# Mutation by Mutation: An Antibody Fv Against a Uma2 Family Endonuclease

The target is a Uma2 family endonuclease from Cyanophyceae. Every structure and outcome below is a computational prediction; no binding was measured in an assay. Residues are numbered sequentially along each chain.

Target sequence: MNLAPDFVIEIRSKNDSLAKLKAKMEEYISNGVQLGWLIDSKNQQAFVYRRDGSITQYPATAILSGEDVVPGFNLLLTKLL

Starting antibody, heavy and light chains: VH: QVQLVQSGAEVKKPGSSVKVSCKASGGTDKRYTISWVRQAPGQGLEWMGWILLYSGRTNYAQKFQGRVIITADESSNTAYMELNSLKSEDTAVYYCAKRDLLETVDDDGNYSKVIYIWGQGTMVTVSS VL: DIVLTQTPLSLPVSLGDQASISCRSSQSLLHGNGNTYLHWYLQKPGQSPKLLIYKVSNRDSGVPDRFSGSGSGTDFTLKISRVEAEDLGVYFCSQDKNGGVYTFGAGTKLELK

Computed backbone of the complex, before any changes:
């Protein structure tokens, strides 16, 4: 049985490579994660990764949604960034 | 400008296989899907499956599961669709279609434009 | 799978008429990200399908403003305010919500009376 989590969040610290974290998000999706958030405080942006391979890049003013994976869960990026 | 160019028409016997190619040209980004969609004469469009070009991951329509194999050669930006155990009802025009995977959202909440591009189609005729 | 039902399947018109085509989905096409993944294509004889409208109401580049799309959830409409000869052909709705299974309506043939 594959027990990959449905939803993951990665928050970029100041010493983390964005490219390395993007690769980690791709690995999560490939392993069965359905929704992933990469929150990039350094560049004031976020990326939402989905099982179908789509990626949405959001500005720091956005609200991230748990979509159909974590219904009703929302994150105001202005609270973190 | 991205274009999709498909391989030429094929005539096949029942029980054989066909492999159709779809080459994307004019672009450098590999973050897209290639879908395969067929249309029998006088009929509607029927989605067969897609491939994520950058990873090789596929998704197949249930009707074609076990008969269709979709592959990609990332170095040449070419996707392939192979349909096995051909029957006369597989006679159709086979299309590839590209969908970009990355969307951006601006500060006003507007999403970037969705890009869908279709190849010219490949006629596959299955007859004895 | 998400089933798309188009009505009518044949729509005879005179040039200059308003035309209206319906697409009904068996499930909501509203994604959790706020987008609705319903698109419209026009296929002319001997040609591949061409995107007309994406995400319900957004016209693709070069599509005249006499085409408009509307709707939400499960019910969608394509309207042509003044039909021209170049508009004749078969119109398809499609959905690609969640990237799972892509489906198409059966098509509506817009043709002269």
């Amino acid at each position: 049985m594959n027990l990959a989590p449905d939803f993951v969040i990665e928050i970029r610290s100041k010493n983390d490579s964005l490219a390395k974290l993007k690769a980690k998000m791709e690995e999560y999706i490939s392993n069965g994660v359905q929704l992933g958030w990469l929150i990039d405080s350094k560049n004031q942006q976020a990326f939402v990764y989905r099982r179908d391979g789509s990626i949405t890049q959001y500005p720091a003013t956005a609200i991230l949604s748990g979509e159909d994976v974590v219904p009703g869960f929302n994150l105001l990026l202005t609270k973190l960034l | 400008q991205v274009q999709l160019v498909q391989s030429g028409a094929e005539v096949k016997k029942p029980g054989s296989s066909v492999k159709v190619s779809c080459k994307a040209s004019g672009g450098t980004d590999k973050r897209y899907t290639i879908s395969w969609v067929r249309q029998a004469p006088g009929q509607g469009l029927e989605w067969m499956g897609w491939i994520l070009l950058y990873s090789g991951r596929t998704n197949y329509a249930q009707k074609f599961q076990g008969r269709v194999i979709i592959t990609a050669d990332e170095s040449s930006n070419t996707a392939y669709m192979e349909l096995n155990s051909l029957k006369s009802e597989d006679t159709a025009v086979y299309y590839c279609a590209k969908r970009d995977l990355l969307e951006t959202v601006d500060d006003d909440g507007n999403y970037s434009k969705v890009i869908y591009i279709w190849g010219q189609g490949t006629m596959v005729t299955v007859s004895s | 799978d998400i089933v798309l039902t188009q009505t009518p399947l044949s729509l005879p018109v005179s040039l200059g008429d308003q035309a209206s085509i319906s697409c009904r989905s068996s499930q909501s096409l509203l994604h959790g990200n706020g987008n609705t993944y319903l698109h419209w294509y026009l296929q002319k004889p001997g040609q591949s399908p061409k995107l007309l409208i994406y995400k319900v109401s957004n016209r693709d580049s070069g599509v005249p403003d006499r085409f408009s799309g509307s709707g939400s959830g499960t019910d969608f409409t394509l309207k042509i305010s003044r039909v021209e000869a170049e508009d004749l052909g078969v119109y398809f709705c499609s959905q690609d919500k969640n990237g799972g299974v892509y489906t198409f309506g059966a098509g509506t043939k817009l043709e002269l009376k």

## Heavy Leu101Pro, Glu103Pro, Val105Ile and Asp106Ser

How does the starting design respond to two prolines, an isoleucine and a serine in heavy CDR-H3?

Prediction: This mutant comes out far behind, so the starting design stays the best design so far. Leu101, Glu103 and Val105 originally pair through their backbones with target Ile55 and Gln57, while Leu101 also packs against Gly53 and Ser54. The mutant has no reliable bound arrangement. Proline lacks the backbone N–H common in such pairing, a possible reason, though the four mutations cannot be separated.

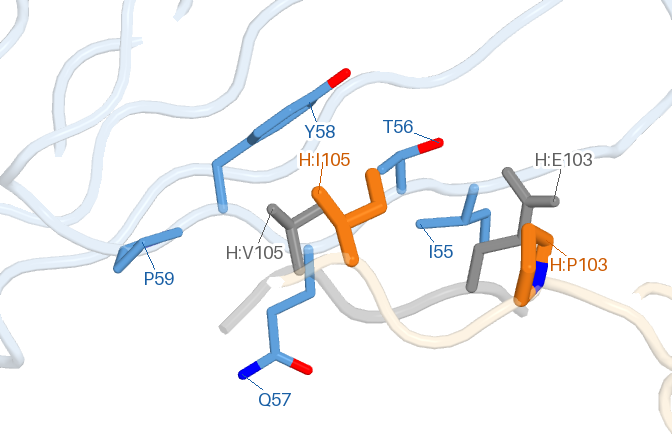
Heavy Val105Ile and Glu103Pro laid onto the earlier pose, with old side chains gray, new ones orange and target residues Ile55 to Pro59 blue. Only one of the repeated predictions is pictured each time, with dashes for its possible hydrogen bonds; the text counts only contacts that most of the models share.

## Heavy Arg57Ile, Leu102Tyr and Glu103Phe, with light Gly32Lys

What follows from changing CDR-H2, CDR-H3 and light CDR-L1 together?

Prediction: The mutant is much less likely to bind, by the model, and is not carried forward. In the best design so far, heavy Arg57 hydrogen-bonds to the backbone of target Arg51, despite their like charges. Heavy Leu102 packs on Ile55, Glu103 pairs through its backbone with Ile55 and Gln57, and light Gly32 uses its backbone to reach Ser65. None of this can be traced dependably in the mutant. Isoleucine's side chain cannot hydrogen-bond, which may contribute, but no mutation is isolated.

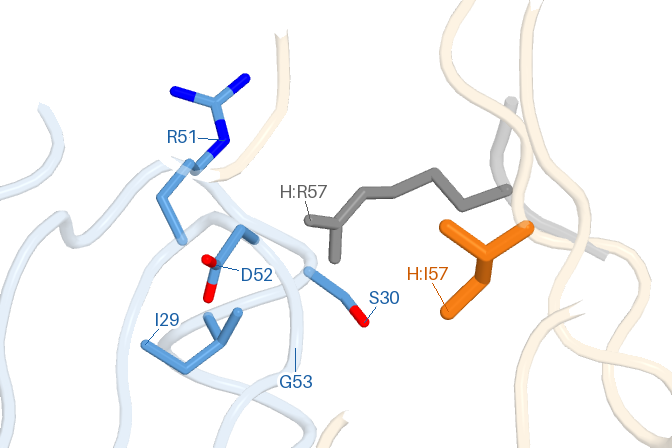
Heavy Arg57Ile laid onto the earlier pose, near target Ile29, Ser30, Arg51, Asp52 and Gly53.

## Heavy Leu102Pro

What does one proline do in the middle of CDR-H3?

Prediction: This single mutation is expected to reduce affinity severely, and the best design so far is unchanged. Leu102 packs on target Ile55; with proline, the model finds no trustworthy placement. Proline restricts the backbone, so it probably disturbs a loop whose neighboring residues pair with the target.

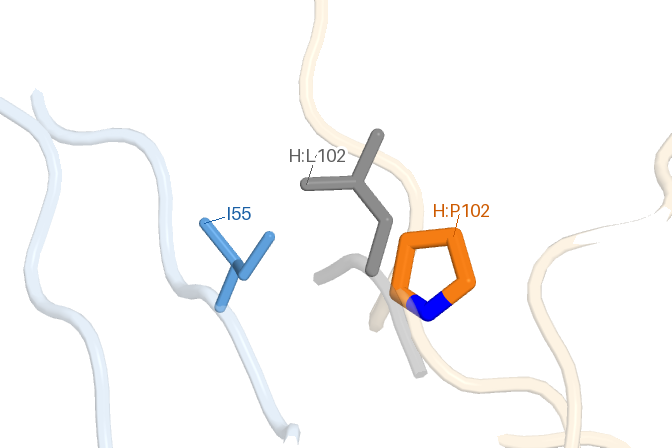
Heavy Leu102Pro laid onto the earlier pose, beside target Ile55.

## Heavy Arg31Tyr

In CDR-H1, how does tyrosine compare with arginine?

Prediction: Tyrosine comes out ahead and is carried forward. Arg31 forms a salt bridge with target Glu26. Tyr31 instead hydrogen-bonds to Glu26 and packs against both Glu26 and Ile55. Nearby, heavy Lys30 takes up a salt bridge with Glu26, and heavy Tyr54 gains contacts with Gly53. The likely advantage is that tyrosine combines a polar hydroxyl with an aromatic ring that can cover greasy Ile55.

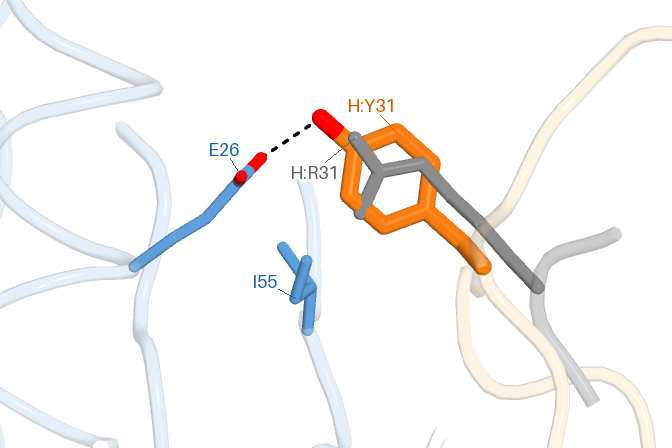
Heavy Arg31Tyr beside target Glu26 and Ile55.

## Heavy Leu101Tyr, Leu102Val, Thr104Ile and Asp107Glu

Does CDR-H3 accept four substitutions, none of them proline?

Prediction: The predicted effect is strongly negative, so Tyr31 remains the only mutation carried. Before the change, heavy Leu101 and Leu102 cover target Gly53, Ser54 and Ile55, Thr104 packs on Gln57, and Asp107 hydrogen-bonds to Thr61. Afterward the binding pose is too uncertain to compare contacts, and the result cannot be assigned to any one substitution.

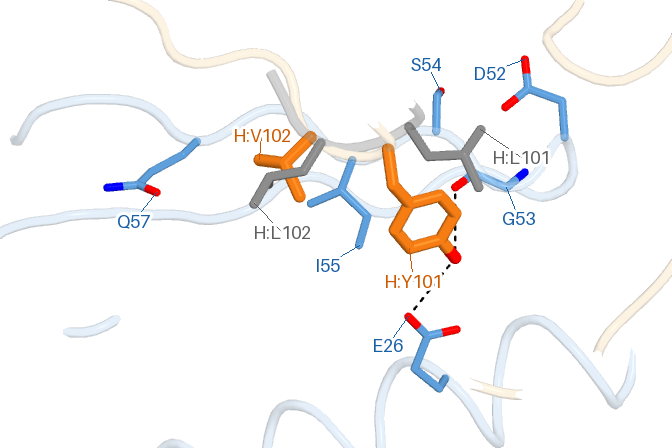
Heavy Leu101Tyr and Leu102Val near target Glu26, Asp52, Gly53, Ser54, Ile55 and Gln57.

## Heavy Arg57Asn and Leu102Phe, with light Asn33Asp and Asn98Asp

How do two heavy-chain mutations balance with two new acids on the light chain?

Prediction: Binding is expected to stay about the same, and none of the four is adopted. Heavy Asn57 exchanges Arg57's hydrogen bonds to the backbone of target Ile29 and Arg51 for contacts with Ser30. Heavy Phe102 extends its packing from Ile55 to Phe47 and Gln57. Light Asp33, however, loses its packing on Glu67, and light Asp98 sits near Asp68. Repulsion between these like charges may offset the broader heavy-chain packing.

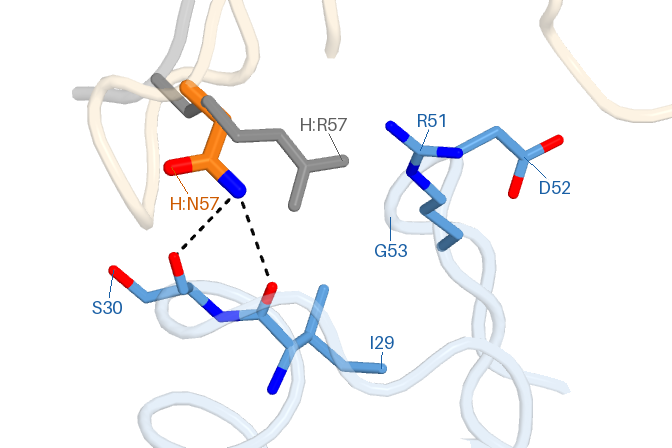
Heavy Arg57Asn near target Ile29, Ser30, Arg51, Asp52 and Gly53.

## Light Asp96Asn

Does removing a negative charge from CDR-L3 matter?

Prediction: The model sees essentially no difference, and the best design so far keeps Asp96. Neither side chain holds a lasting contact with the target, which fits the neutral result. Heavy Trp50 does gain packing on target Asp52, without a visible benefit.

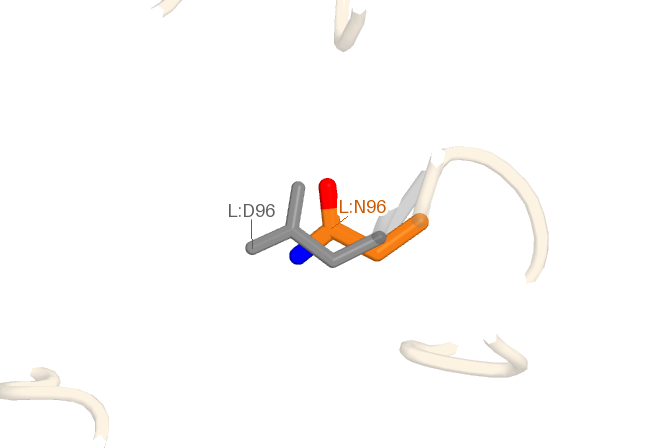
Light Asp96Asn, with no target residue close enough to be drawn.

## Heavy Lys30Arg, Leu52Met and Thr104Pro, with light Gly32Gln

What happens when all three heavy CDRs and CDR-L1 each receive one mutation?

Prediction: The mutant comes out behind, and the best design so far stands. Heavy Arg30 keeps the salt bridge with target Glu26, and Met52 still packs on Gly53. Light Gln32 even gains contacts with Glu67 and Asp68. But heavy Pro104 retains only a marginal contact with Gln57, while Tyr54 and Leu101 lose packing on Gly53 and Ser54 respectively. Those heavy-chain losses may outweigh the light-chain gains.

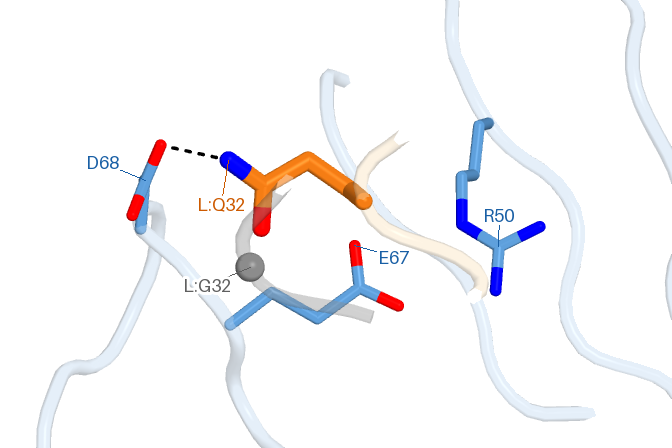
Light Gly32Gln near target Arg50, Glu67 and Asp68.

## Heavy Leu102Lys, Val105Arg and Asp106Ile, with light Asn98Leu

Can CDR-H3 carry two new positive charges while CDR-L3 gains a leucine?

Prediction: This mutant is far less likely to bind, by the model, and is set aside. Many contacts survive: heavy Lys102 still touches target Ile55, Arg105 keeps its backbone pairing with Gln57, and light Leu98 packs on Ser54. Yet Arg105 loses Pro59, and heavy Tyr111 loses its hydrogen bond to target Tyr58. A charged lysine is a poor chemical match for Ile55, which may contribute; the contacts alone do not explain so large a drop.

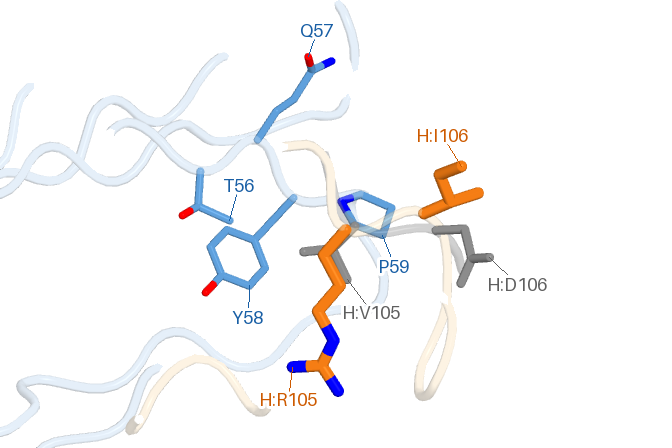
Heavy Val105Arg and Asp106Ile near target Thr56, Gln57, Tyr58 and Pro59.

## Heavy Leu52Asn, Leu101Ser and Asp107Val, with light His31Gln

How does the interface respond when two heavy-chain leucines become polar?

Prediction: Affinity is expected to fall sharply, and nothing is carried forward. In the best design so far, heavy Leu52 and Leu101 pack around target Gly53 and Ser54, and heavy Asp107 hydrogen-bonds to Thr61. The mutant yields no dependable complex. Small, polar Ser101 offers less packing surface than leucine, a plausible factor among four inseparable changes.

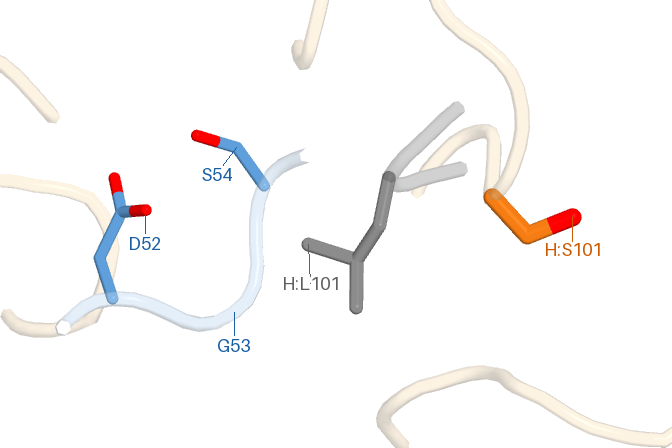
Heavy Leu101Ser laid onto the earlier pose, near target Asp52, Gly53 and Ser54.

## Heavy Leu53Met, Arg57Asn, Leu102Phe and Ile115Ser

How do Asn57 and Phe102 fare with Met53 and Ser115 as companions?

Prediction: The combination is predicted to boost binding, and all four mutations join Tyr31 in the best design so far. Asn57 hydrogen-bonds to the backbone of target Ser30 and packs there, replacing Arg57's bonds to the backbone of Ile29 and Arg51. Phe102 packs on Phe47, Ile55 and Gln57, where Leu102 covers only Ile55. Its larger aromatic surface is a likely help. Positions 53 and 115 have no steady target contact, and their share is unknown.

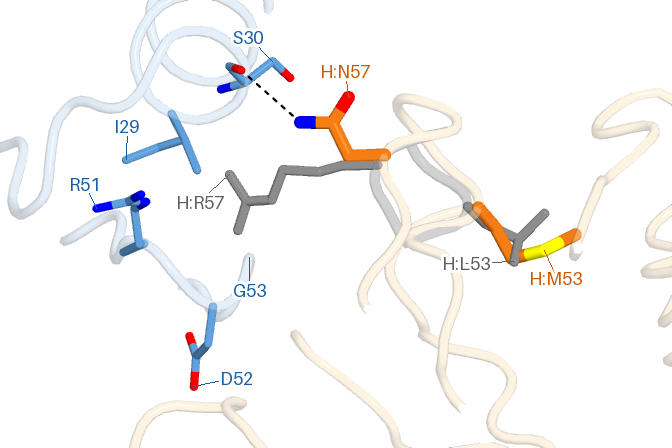
Heavy Arg57Asn and Leu53Met near target Ile29, Ser30, Arg51, Asp52 and Gly53.

## Heavy Leu101Phe, Phe102Val, Asp106Leu and Tyr111Ala

What if the aromatic group moves from position 102 to 101, and Tyr111 is trimmed?

Prediction: The mutant falls far behind, so Leu101, Phe102, Asp106 and Tyr111 all remain. Phe101 preserves Leu101's contacts with target Gly53, Ser54 and Ile55. Val102, however, reaches only Ile55, and Ala111 loses the hydrogen bond to target Tyr58. Valine's smaller surface may account for part of the decline, but the mutations are not separated.

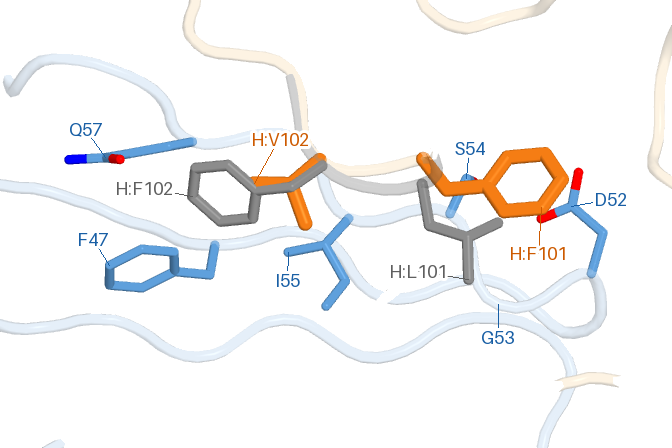
Heavy Leu101Phe and Phe102Val near target Phe47, Asp52, Gly53, Ser54, Ile55 and Gln57.

## Heavy Thr33Ser and Asn57Asp, with light Asp96Asn and Tyr102Trp

What does an acid at heavy position 57 do, alongside three other mutations?

Prediction: The predicted effect is positive, and all four mutations are carried forward. Asp57 still hydrogen-bonds to and packs on target Ser30, although heavy Lys30 loses its salt bridge with Glu26. The other three positions make no steady target contact. A negative charge may suit the neighborhood of target Arg51, but the gain belongs to the group.

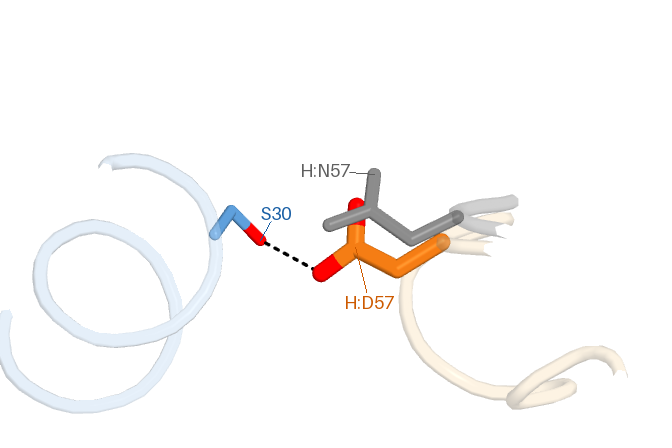
Heavy Asn57Asp beside target Ser30.

## Heavy Asp57Arg, Phe102Leu and Val105Pro, with light Trp102Tyr

What happens when three positions return to their starting residues and heavy Val105 becomes proline?

Prediction: Binding is predicted to diminish, and the best design so far is kept. Arg57 again sits near like-charged target Arg51, a likely handicap. Leu102 gives up packing on Phe47 and Gln57. Pro105 loses the backbone pairing with Gln57 and contacts with Tyr58 and Pro59, though it packs on Gln57. New contacts with Thr56 do not rescue the mutant.

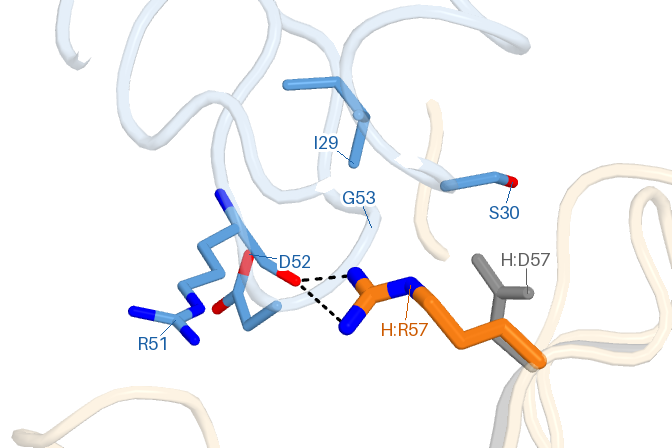
Heavy Asp57Arg near target Ile29, Ser30, Arg51, Asp52 and Gly53.

## Heavy Lys30Ser, Leu101Tyr, Phe102Ile and Val105Pro

How does the heavy chain cope with one CDR-H1 mutation and three in CDR-H3?

Prediction: The model rates this mutant much less likely to bind, and none of it is retained. Lys30 has only a weak contact with target Glu26 beforehand, whereas Leu101, Phe102 and Val105 together contact residues from Phe47 to Pro59. No convincing pose remains. Disruption of CDR-H3 is the likelier cause, without singling out a residue.

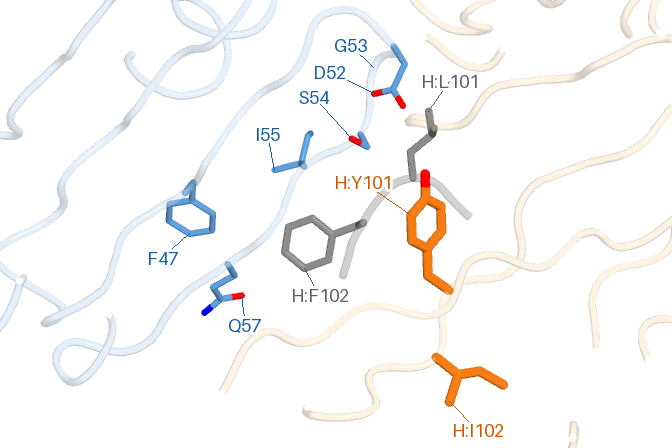
Heavy Leu101Tyr and Phe102Ile laid onto the earlier pose, near target Phe47, Asp52, Gly53, Ser54, Ile55 and Gln57.

## Heavy Tyr54Phe, Val105Ile and Asp107Thr, with light Gly32Lys

Can a new lysine on the light chain accompany three heavy-chain substitutions?

Prediction: The mutant is less likely to bind, by the model, and is not adopted. Light Lys32 gains a salt bridge with target Asp68, and heavy Asp57 gains one with Arg51. Against that, Phe54 lacks tyrosine's hydroxyl and loses the hydrogen bond to Gly53's backbone, while Thr107 swaps a hydrogen bond to Thr61 for packing on Pro59. The added charge pairs apparently do not compensate.

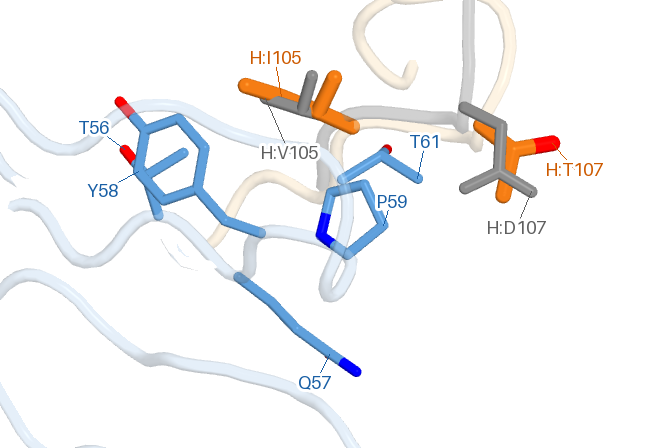
Heavy Val105Ile and Asp107Thr near target Thr56, Gln57, Tyr58, Pro59 and Thr61.

## Heavy Lys30Tyr and Leu52Pro, with light His31Phe and Gly32Glu

Do larger CDR-L1 side chains help when heavy CDR-H1 and CDR-H2 also change?

Prediction: This mutant also comes out behind, leaving the best design so far intact. There are gains: heavy Tyr30 hydrogen-bonds to target Glu26, light Phe31 adds packing on Arg50, and light Glu32 reaches Ser65 and Glu67. But heavy Pro52 loses leucine's packing on Asp52 and Gly53, perhaps the most costly change.

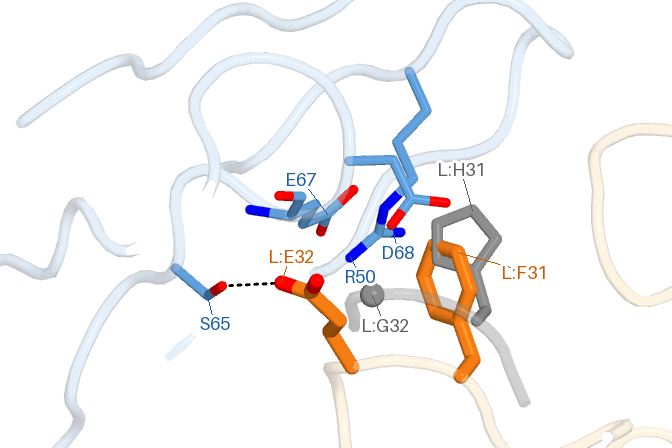
Light Gly32Glu and His31Phe near target Arg50, Ser65, Glu67 and Asp68.

## Heavy Val105Tyr

What does a large aromatic residue do at position 105 by itself?

Prediction: Affinity is expected to hold level, and Val105 stays. Tyr105 keeps the backbone pairing with target Gln57 and the packing on Tyr58, but loses Pro59. Heavy Asp107 picks up packing on Pro59 and Tyr111 on Thr56, so the exchange looks balanced.

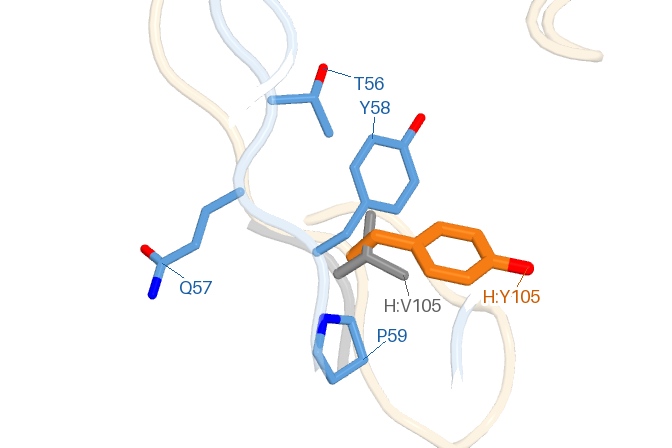
Heavy Val105Tyr near target Thr56, Gln57, Tyr58 and Pro59.

## The overall best design

The overall best is the mutant that introduced heavy Ser33 and Asp57 with light Asn96 and Trp102, on top of heavy Tyr31, Met53, Phe102 and Ser115. It is predicted to bind far better than the starting design.

Final antibody, heavy and light chains: VH: QVQLVQSGAEVKKPGSSVKVSCKASGGTDKYYSISWVRQAPGQGLEWMGWILMYSGDTNYAQKFQGRVIITADESSNTAYMELNSLKSEDTAVYYCAKRDLFETVDDDGNYSKVSYIWGQGTMVTVSS VL: DIVLTQTPLSLPVSLGDQASISCRSSQSLLHGNGNTYLHWYLQKPGQSPKLLIYKVSNRDSGVPDRFSGSGSGTDFTLKISRVEAEDLGVYFCSQNKNGGVWTFGAGTKLELK

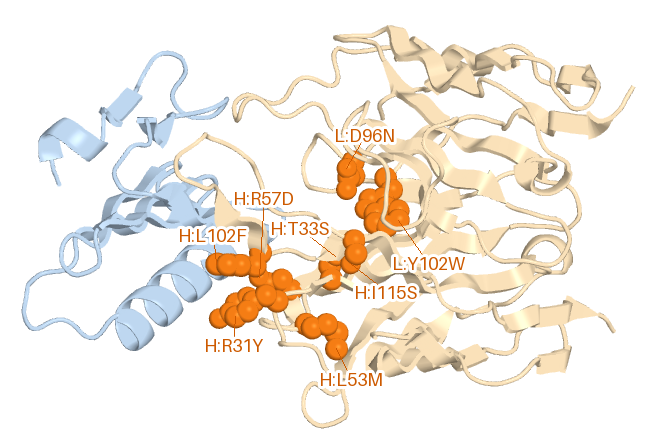
The whole final complex, with the target pale blue, the binder pale orange and side chains that differ from the start shown as orange spheres.

## What this target wants from a binder

The predictions favor a heavy-chain interface centered on CDR-H3. Leu101 and Phe102 supply greasy packing over target Phe47, Gly53, Ser54 and Ile55, while residues 101, 103 and 105 pair with the target's backbone. Proline at 102 is clearly unfavorable on its own; prolines at 101, 103, 104 and 105 appear only in losing combinations. Position 105 tolerates tyrosine.

At heavy position 31, an aromatic side chain with a hydroxyl is the best-supported choice, serving both Glu26 and Ile55. At 57, a small polar or acidic residue that reaches Ser30 appears preferable to arginine near Arg51, though its effect is never isolated. Keeping Leu52, Tyr54, Asp107 and Tyr111 is sensible, since their replacements appear only in losing groups.

On the light chain, Gly32 is best left alone for now: lysine, glutamine and glutamate all gain contacts in some mutants, yet none of those mutants improves. More contacts do not guarantee a better prediction, and changes that disturb CDR-H3 carry the greatest risk.